Designing a minibinder against the LPS-assembly lipoprotein LptE

An arginine, the first of three in a row along a β-strand, marks this site on LptE from a Gammaproteobacteria bacterium. Its side chain offers both a hydrocarbon stem and a positively charged tip. The starting binder, 82 residues long, pairs its fifth strand with that target strand and rests its second helix against the arginine.

Target sequence: MSGVLRTGLLLAVSLCAACGFHLRGDVALPDWLERVQVESEARYGEVAEELRRALRAAGAAVVEHPEGAQAVIRIEGEQSRRRILSVGSDGRPSEYELIYSLSYSVQDPAGGPRARPRSVTERRAYTFDEAEVLGKSTERDQLWRELRRLAVTAVLTRLRYSAAPRGGR

Starting binder: MSVFEMVLEEVKRVLGDIVYAEDGYIYIDDKLKLKVKEEGGKLFVTIYDKNGLALFYIENSAVNRISLESTAEIAKELYEEQ

The two are predicted to dock like this:
Amino acid sequence: MSGVLRTGLLLAVSLCAACGFHLRGDVALPDWLERVQVESEARYGEVAEELRRALRAAGAAVVEHPEGAQAVIRIEGEQSRRRILSVGSDGRPSEYELIYSLSYSVQDPAGGPRARPRSVTERRAYTFDEAEVLGKSTERDQLWRELRRLAVTAVLTRLRYSAAPRGGR
Amino acid sequence: MSVFEMVLEEVKRVLGDIVYAEDGYIYIDDKLKLKVKEEGGKLFVTIYDKNGLALFYIENSAVNRISLESTAEIAKELYEEQ
Repeated sequence: MSGVLRTGLLLAVSLCAACGFHLRGDVALPDWLERVQVESEARYGEVAEELRRALRAAGAAVVEHPEGAQAVIRIEGEQSRRRILSVGSDGRPSEYELIYSLSYSVQDPAGGPRARPRSVTERRAYTFDEAEVLGKSTERDQLWRELRRLAVTAVLTRLRYSAAPRGGR
Repeated sequence: MSVFEMVLEEVKRVLGDIVYAEDGYIYIDDKLKLKVKEEGGKLFVTIYDKNGLALFYIENSAVNRISLESTAEIAKELYEEQ
């Protein structure tokens, strides 16, 4: 068999492997997160549901009760902040920072001492003129939804690299 | 205990005797003024500088230990910047 044919086959296999790797993604969760419960008070319902969707998309089974789970992810807090970044030439605020923080814990489904909360924070600067051009709170609502989505993604990233909640017990 | 009092106590815990309440506001020394509002189970805090500029608008989805601690830490950080 000619070396050209063998070289062509090897190159084709390499290209397929690269494409397949990217298409499959690399969002695998650790084995201890194959079955999880997301626990949340009703006031956190939107972010809790977004976290459930993201966990399912990453391959987890999201269960309703802790007895079926390997871990319980509890939403502990949600905070939105707006701060002034700059003041315009007219002395009025011209630039703001939106800051979204999500606090959560990863707990043993059998109960026990409450795990220490962890936080993720996402930020976006925006100018007052951007908000005024769109003329509505709708743009600000979209920015908050995007920050929440990014925070949920950040939680998943942290979960991928975290140890199981039992911590050597 | 009211939500105002919960915020006041947590800010006092972090910053001590320079924190006091007057006329429905929480003051930190002569540098910052906090407006606290609870509505629908949410905690809203606005932090003004001594000139009345609103430096931070804070919305917490719940009144709980984490929201109180986070709010007090933000107030402490702003105080140290003034």

All structures and binding effects here are computed rather than measured, and they may be mistaken. Each candidate edits the working design, meaning the best binder so far.

1. Leu55Lys changes a strand residue whose backbone pairs with target Ile84, and Asn64Gln lengthens a loop residue that hydrogen-bonds to target Tyr44 and the Glu76 backbone. Together they likely make a much looser binder. No reliable bound structure emerges, so neither edit can be singled out.

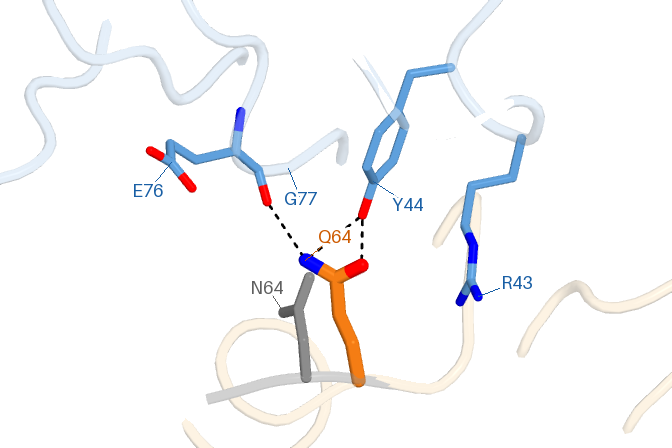
Asn64Gln near target Tyr44 and Glu76, with the old side chain gray, the new one orange and target residues blue. These views use one predicted model apiece and draw its polar contacts as dashes; the text follows the consensus of the predictions, so the two can differ.

2. Leu53Phe and Leu55His both concern target Ile84, which the first leucine touches from a loop and the second through its backbone. This candidate is predicted to fall far short of the working design. Its placement is uncertain, leaving no contacts to explain the loss.

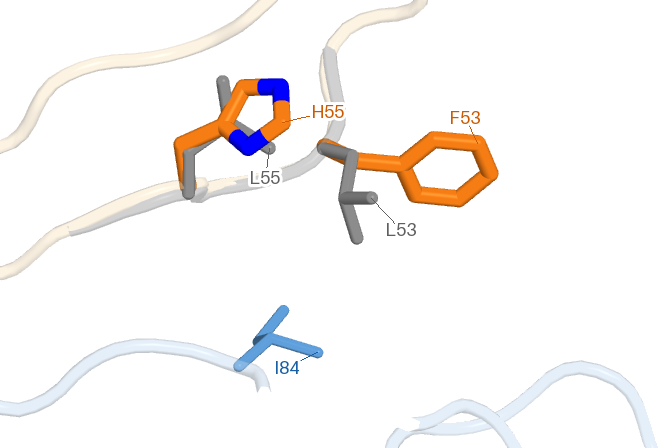
Leu53Phe and Leu55His beside target Ile84.

3. Ala54Ser alters a loop residue that grazes target Ile84, while Phe56Lys replaces a strand ring lying against target Arg81 and Arg83. The computed result is a large loss in affinity. The complex cannot be modelled confidently, though a lysine beside these arginines would plausibly be repelled.

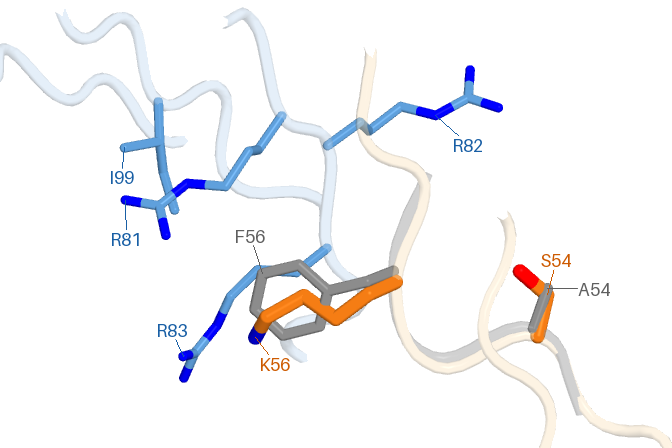
Phe56Lys and Ala54Ser near target Arg81, Arg82 and Arg83.

4. Tyr57Val shrinks a strand residue that pairs with and leans on target Arg82, and Ile74Tyr enlarges a helix residue touching target Arg81. These edits are expected to undermine the interaction. Val57 keeps only the backbone bond, while Tyr74 contacts target Gln79 and Arg81 and hydrogen-bonds to the latter. Those gains may not repay the lost side-chain contact.

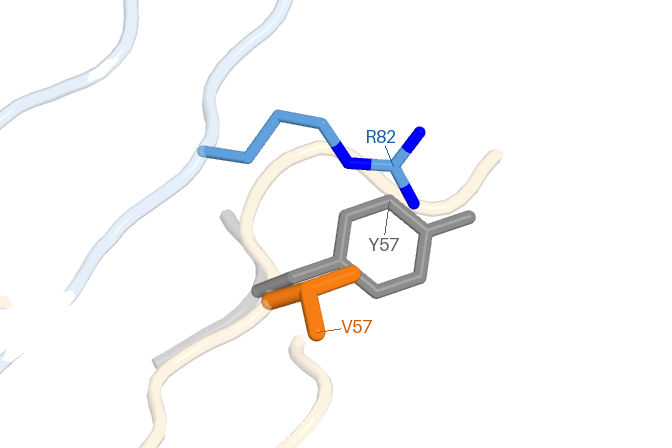
Tyr57Val beside target Arg82.

5. Ala54Leu enlarges the loop residue skimming target Ile84, and Ile66Leu reshapes a helix residue nestled against target Glu76, Ser103 and Pro117. Predicted recognition is far poorer than in the working design. No dependable arrangement is found, and either change of shape could be responsible.

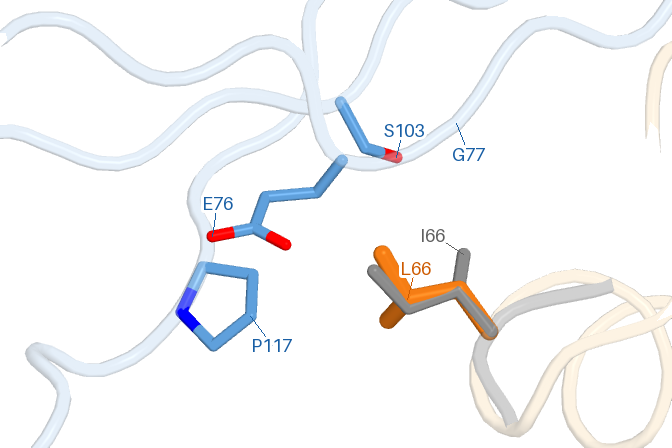
Ile66Leu near target Glu76, Ser103 and Pro117.

6. Ile18Glu changes a loop residue without lasting target contact, and Tyr57Gln replaces the ring leaning on target Arg82. The pair likely favors complex formation. Gln57 keeps the backbone pairing and adds a hydrogen bond to that arginine, while Glu18 still has no stable partner. An amide suits arginine's hydrogen-bond donors, a plausible explanation, although neither edit is tested alone. Both enter the working design.

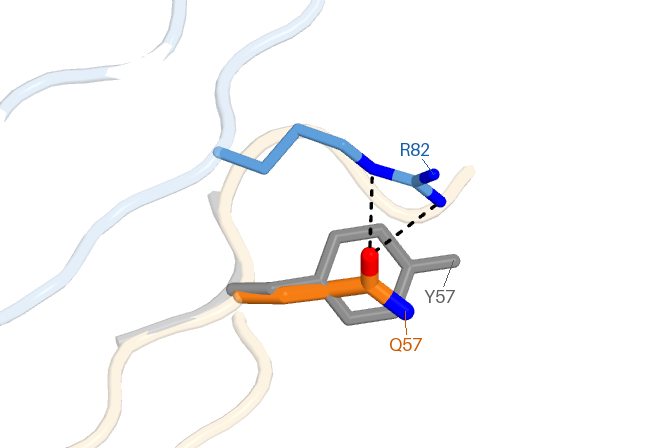
Tyr57Gln beside target Arg82.

7. Gly41Leu adds a side chain where a binder loop's backbone hydrogen-bonds to target Arg43, and Ile74Arg replaces the helix contact with target Arg81. The result is likely a far looser binder, and its position on the target is unresolved. Loop strain or repulsion between arginines could contribute.

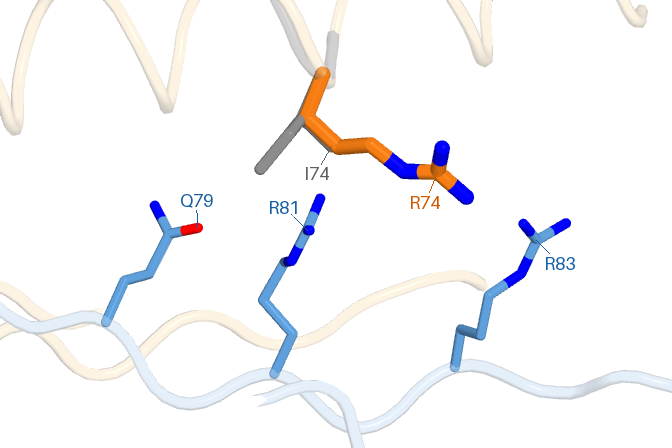
Ile74Arg near target Gln79, Arg81 and Arg83.

8. Phe56Asp replaces the ring against target Arg81 and Arg83, and Ala62Arg extends a loop residue touching target Arg43. This candidate is predicted to outperform the working design by a wide margin. Asp56 forms a salt bridge with target Arg81 and still touches Arg83, while Arg62 forms one with target Glu41. Binder Ser61 takes over from Asn64 in hydrogen-bonding to target Tyr44, and shifts a bond to the backbone of target Glu78. Complementary charge probably explains the gain, though each edit's share is unknown. Both are carried forward.

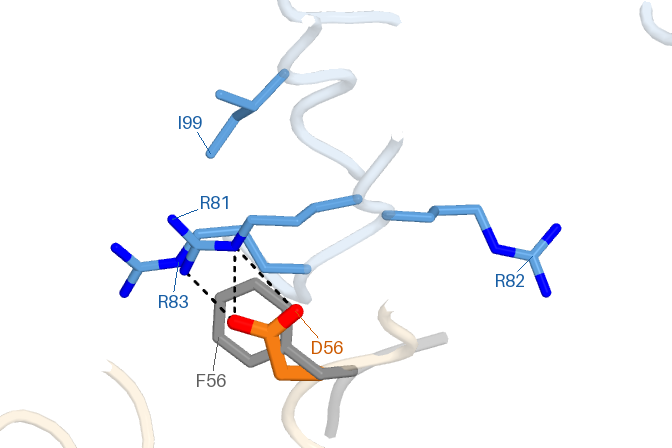
Phe56Asp near target Arg81, Arg82 and Arg83.

9. Leu55Ile and Glu59Pro change strand residues whose backbones pair with target Ile84 and Ser80, respectively. Modelled affinity drops sharply, and no trustworthy complex appears. Proline lacks the amide hydrogen used in strand pairing, which makes it a reasonable suspect.

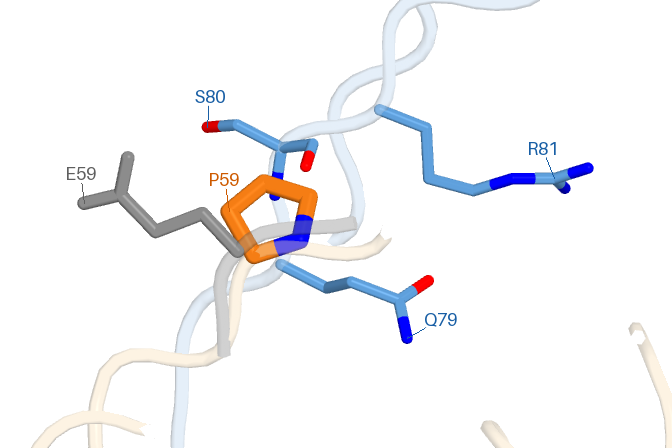
Glu59Pro near target Gln79, Ser80 and Arg81.

10. Glu59Asp shortens the strand residue paired with target Ser80, and Ser70Thr adds a methyl group to a helix residue hydrogen-bonded to target Gln79. The edits are predicted to weaken the interaction. The same bonds persist, so the contacts do not explain the decline.

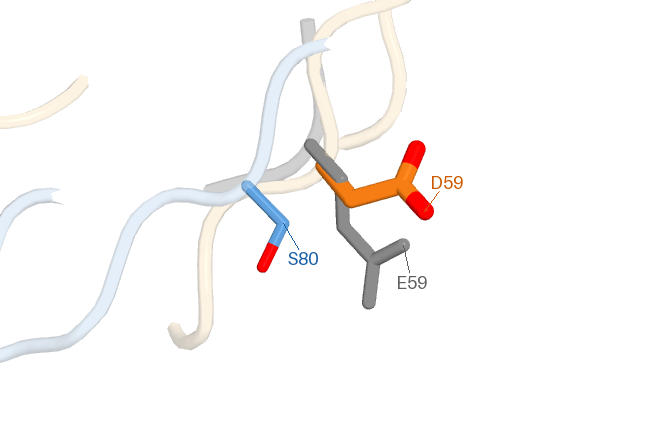
Glu59Asp beside target Ser80.

11. Leu55Phe and Ile74Trp put aromatic rings at the strand position paired with target Ile84 and the helix position touching target Arg81. Recognition is expected to be poorer than in the working design. Yet Phe55 adds packing against target Ile84, Trp74 hydrogen-bonds to target Gln79, and binder Glu77 gains a salt bridge with target Arg81. The added contacts leave the loss unexplained.

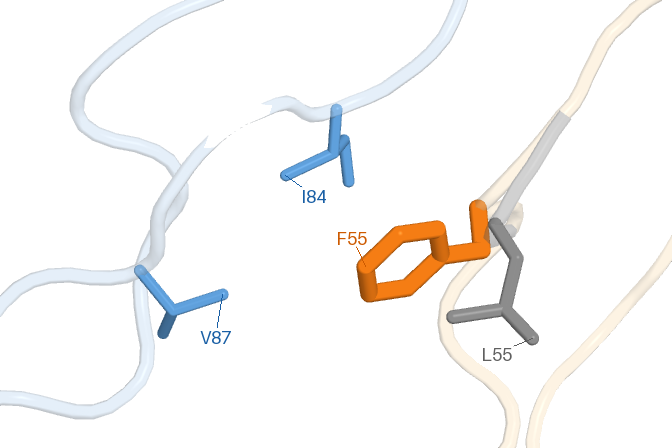
Leu55Phe near target Ile84 and Val87.

12. Ile58Asp replaces a strand residue resting on target Gln79 and Arg81, and Ser61Glu replaces a loop residue hydrogen-bonded to target Arg43, Tyr44 and Glu78. Together they likely disfavor complex formation strongly. With no clear bound geometry, causes are conjectural: Asp58 gives up nonpolar surface, and Glu61 may crowd the loop or repel target Glu78.

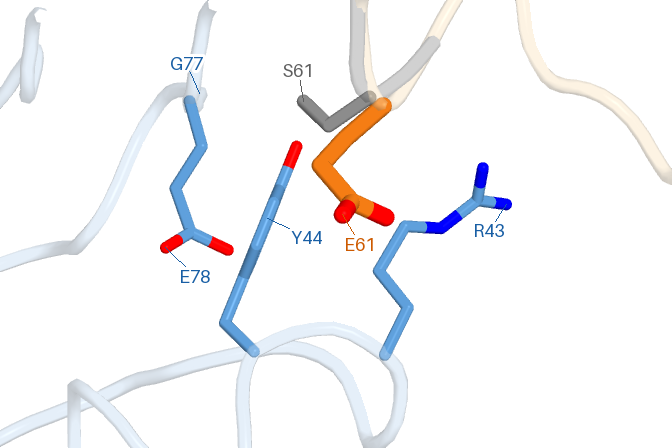
Ser61Glu near target Arg43, Tyr44 and Glu78.

13. Asp56Pro removes the acid bridging to target Arg81, and Ile58Leu moves the branch point of the side chain against target Gln79 and Arg81. They likely make the binder much looser, and it finds no convincing placement. Proline may cost both charge pairing and regular strand geometry.

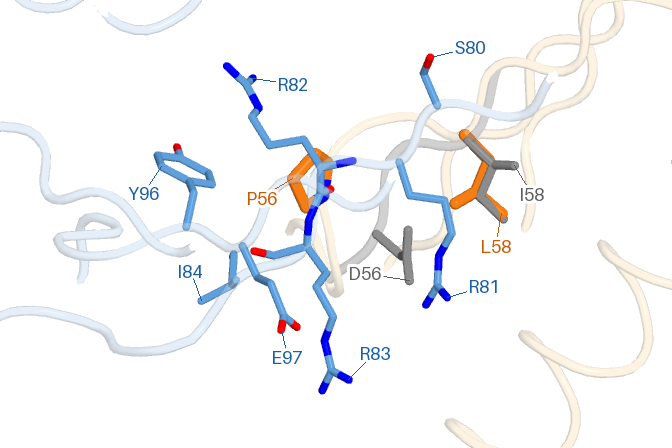
Asp56Pro and Ile58Leu near target Arg81, Arg82 and Arg83.

14. Leu53Glu puts a charge in the loop touching target Ile84 and Pro93, while Ile74Tyr again enlarges the helix contact with target Arg81. The candidate is predicted to trail the working design badly. Its bound structure is uncertain. Since Tyr74 allows a defined complex in candidate 4, an acid facing nonpolar residues may be the larger problem.

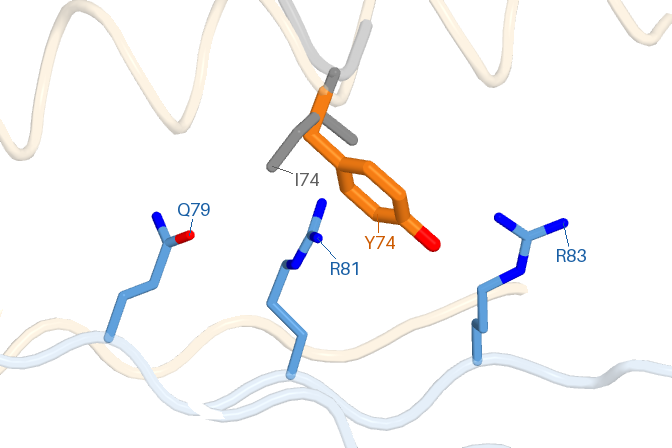
Ile74Tyr near target Gln79, Arg81 and Arg83.

15. Arg62Asn removes the loop's salt bridge with target Glu41, and Ile66Gln replaces a helix contact with target Pro117. Computed affinity is essentially unchanged. Asn62 hydrogen-bonds to target Tyr44, and Gln66 to target Ser103 and Ser119, perhaps offsetting what is lost. The working design stays as it is.

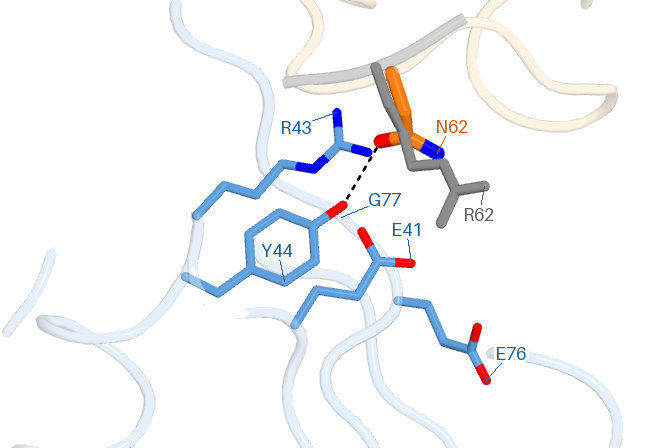
Arg62Asn near target Glu41, Arg43 and Tyr44.

16. Ile58Pro changes the strand residue against target Gln79 and Arg81, and Glu81Asp shortens a binder helix residue that just brushes target Arg83. The modelled interaction is severely undermined. Pro58 hardly reaches the target strand and Asp81 has no lasting contact, although binder Asn60 gains packing against target Gln79. Lost packing at position 58 is a plausible cause.

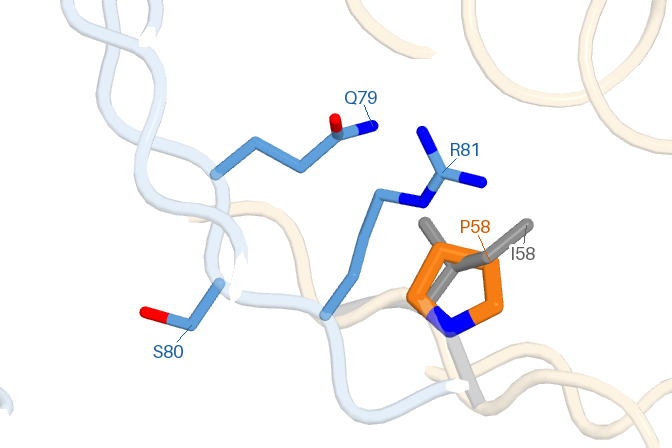
Ile58Pro near target Gln79, Ser80 and Arg81.

17. Ile58Glu puts an acid at that same packing position, and Glu59Asp shortens its neighbor, paired with target Ser80. Predicted recognition is much poorer than in the working design, with no well-defined complex. A charge near target Arg81 may be no substitute for isoleucine's shape, although Glu59Asp could also contribute.

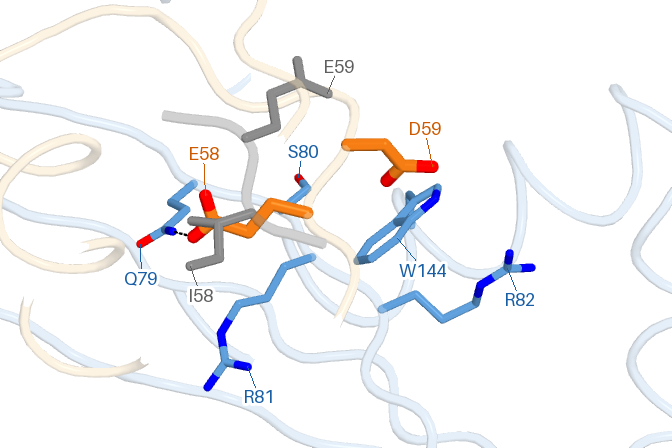
Ile58Glu and Glu59Asp near target Gln79, Ser80 and Arg81.

18. Tyr48Phe alters a fourth-strand residue with no persistent target contact, and Asn60Ser shortens a fifth-strand residue hydrogen-bonded to target Gln79. They likely leave complex formation about the same. Ser60 preserves the bond, suggesting that either small polar side chain serves. Neither edit is kept.

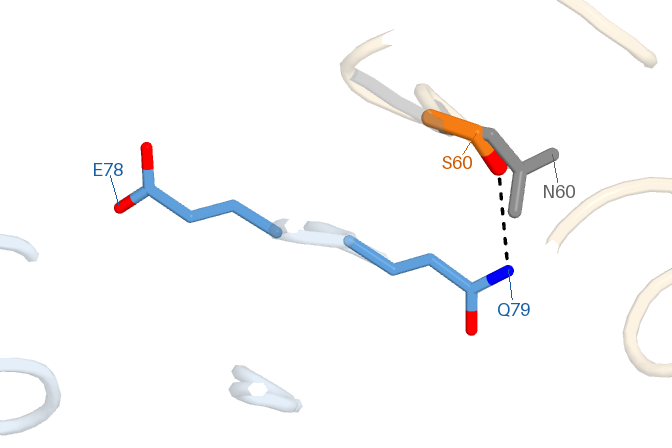
Asn60Ser near target Glu78 and Gln79.

The best design overall is candidate 8, which carries Ile18Glu, Phe56Asp, Tyr57Gln and Ala62Arg. It has a confidently modelled interface and is predicted to bind far better than the start.

Final binder: MSVFEMVLEEVKRVLGDEVYAEDGYIYIDDKLKLKVKEEGGKLFVTIYDKNGLALDQIENSRVNRISLESTAEIAKELYEEQ

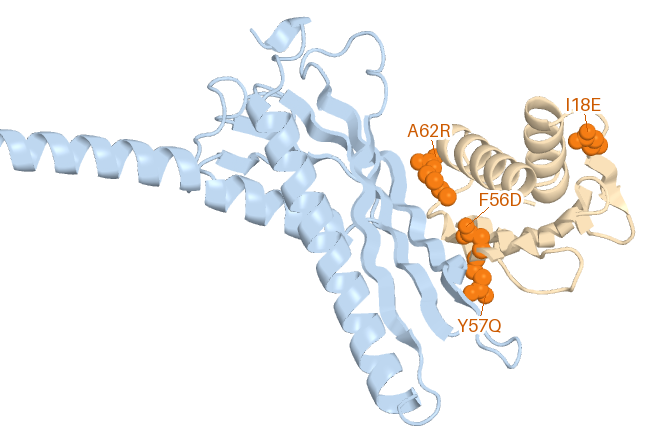
The final complex, with the target pale blue, the binder pale orange and side chains that differ from the start as orange spheres.

The predictions favor a binder that extends the target's sheet, with the backbone at positions 55, 57, 59 and 61 paired to target Ile84, Arg82, Ser80 and Glu78. On that frame they favor an acid at 56 for target Arg81, glutamine at 57 for target Arg82, and arginine at 62 for target Glu41. Small polar residues at 60, 61 and 70 supply hydrogen bonds, while Leu53, Ile58 and Ile74 provide packing. Positions 62 and 66 also accept neutral amides when changed together.

The predictions disfavor proline in the pairing strand, positive charge at 56 or 74, large rings at 74, and acids at 53, 58 or 61. Every candidate that replaces Leu55, Ile58 or Glu59 fares worse, even with a similar side chain. Because the edits come in pairs, each of these single-position preferences remains an inference.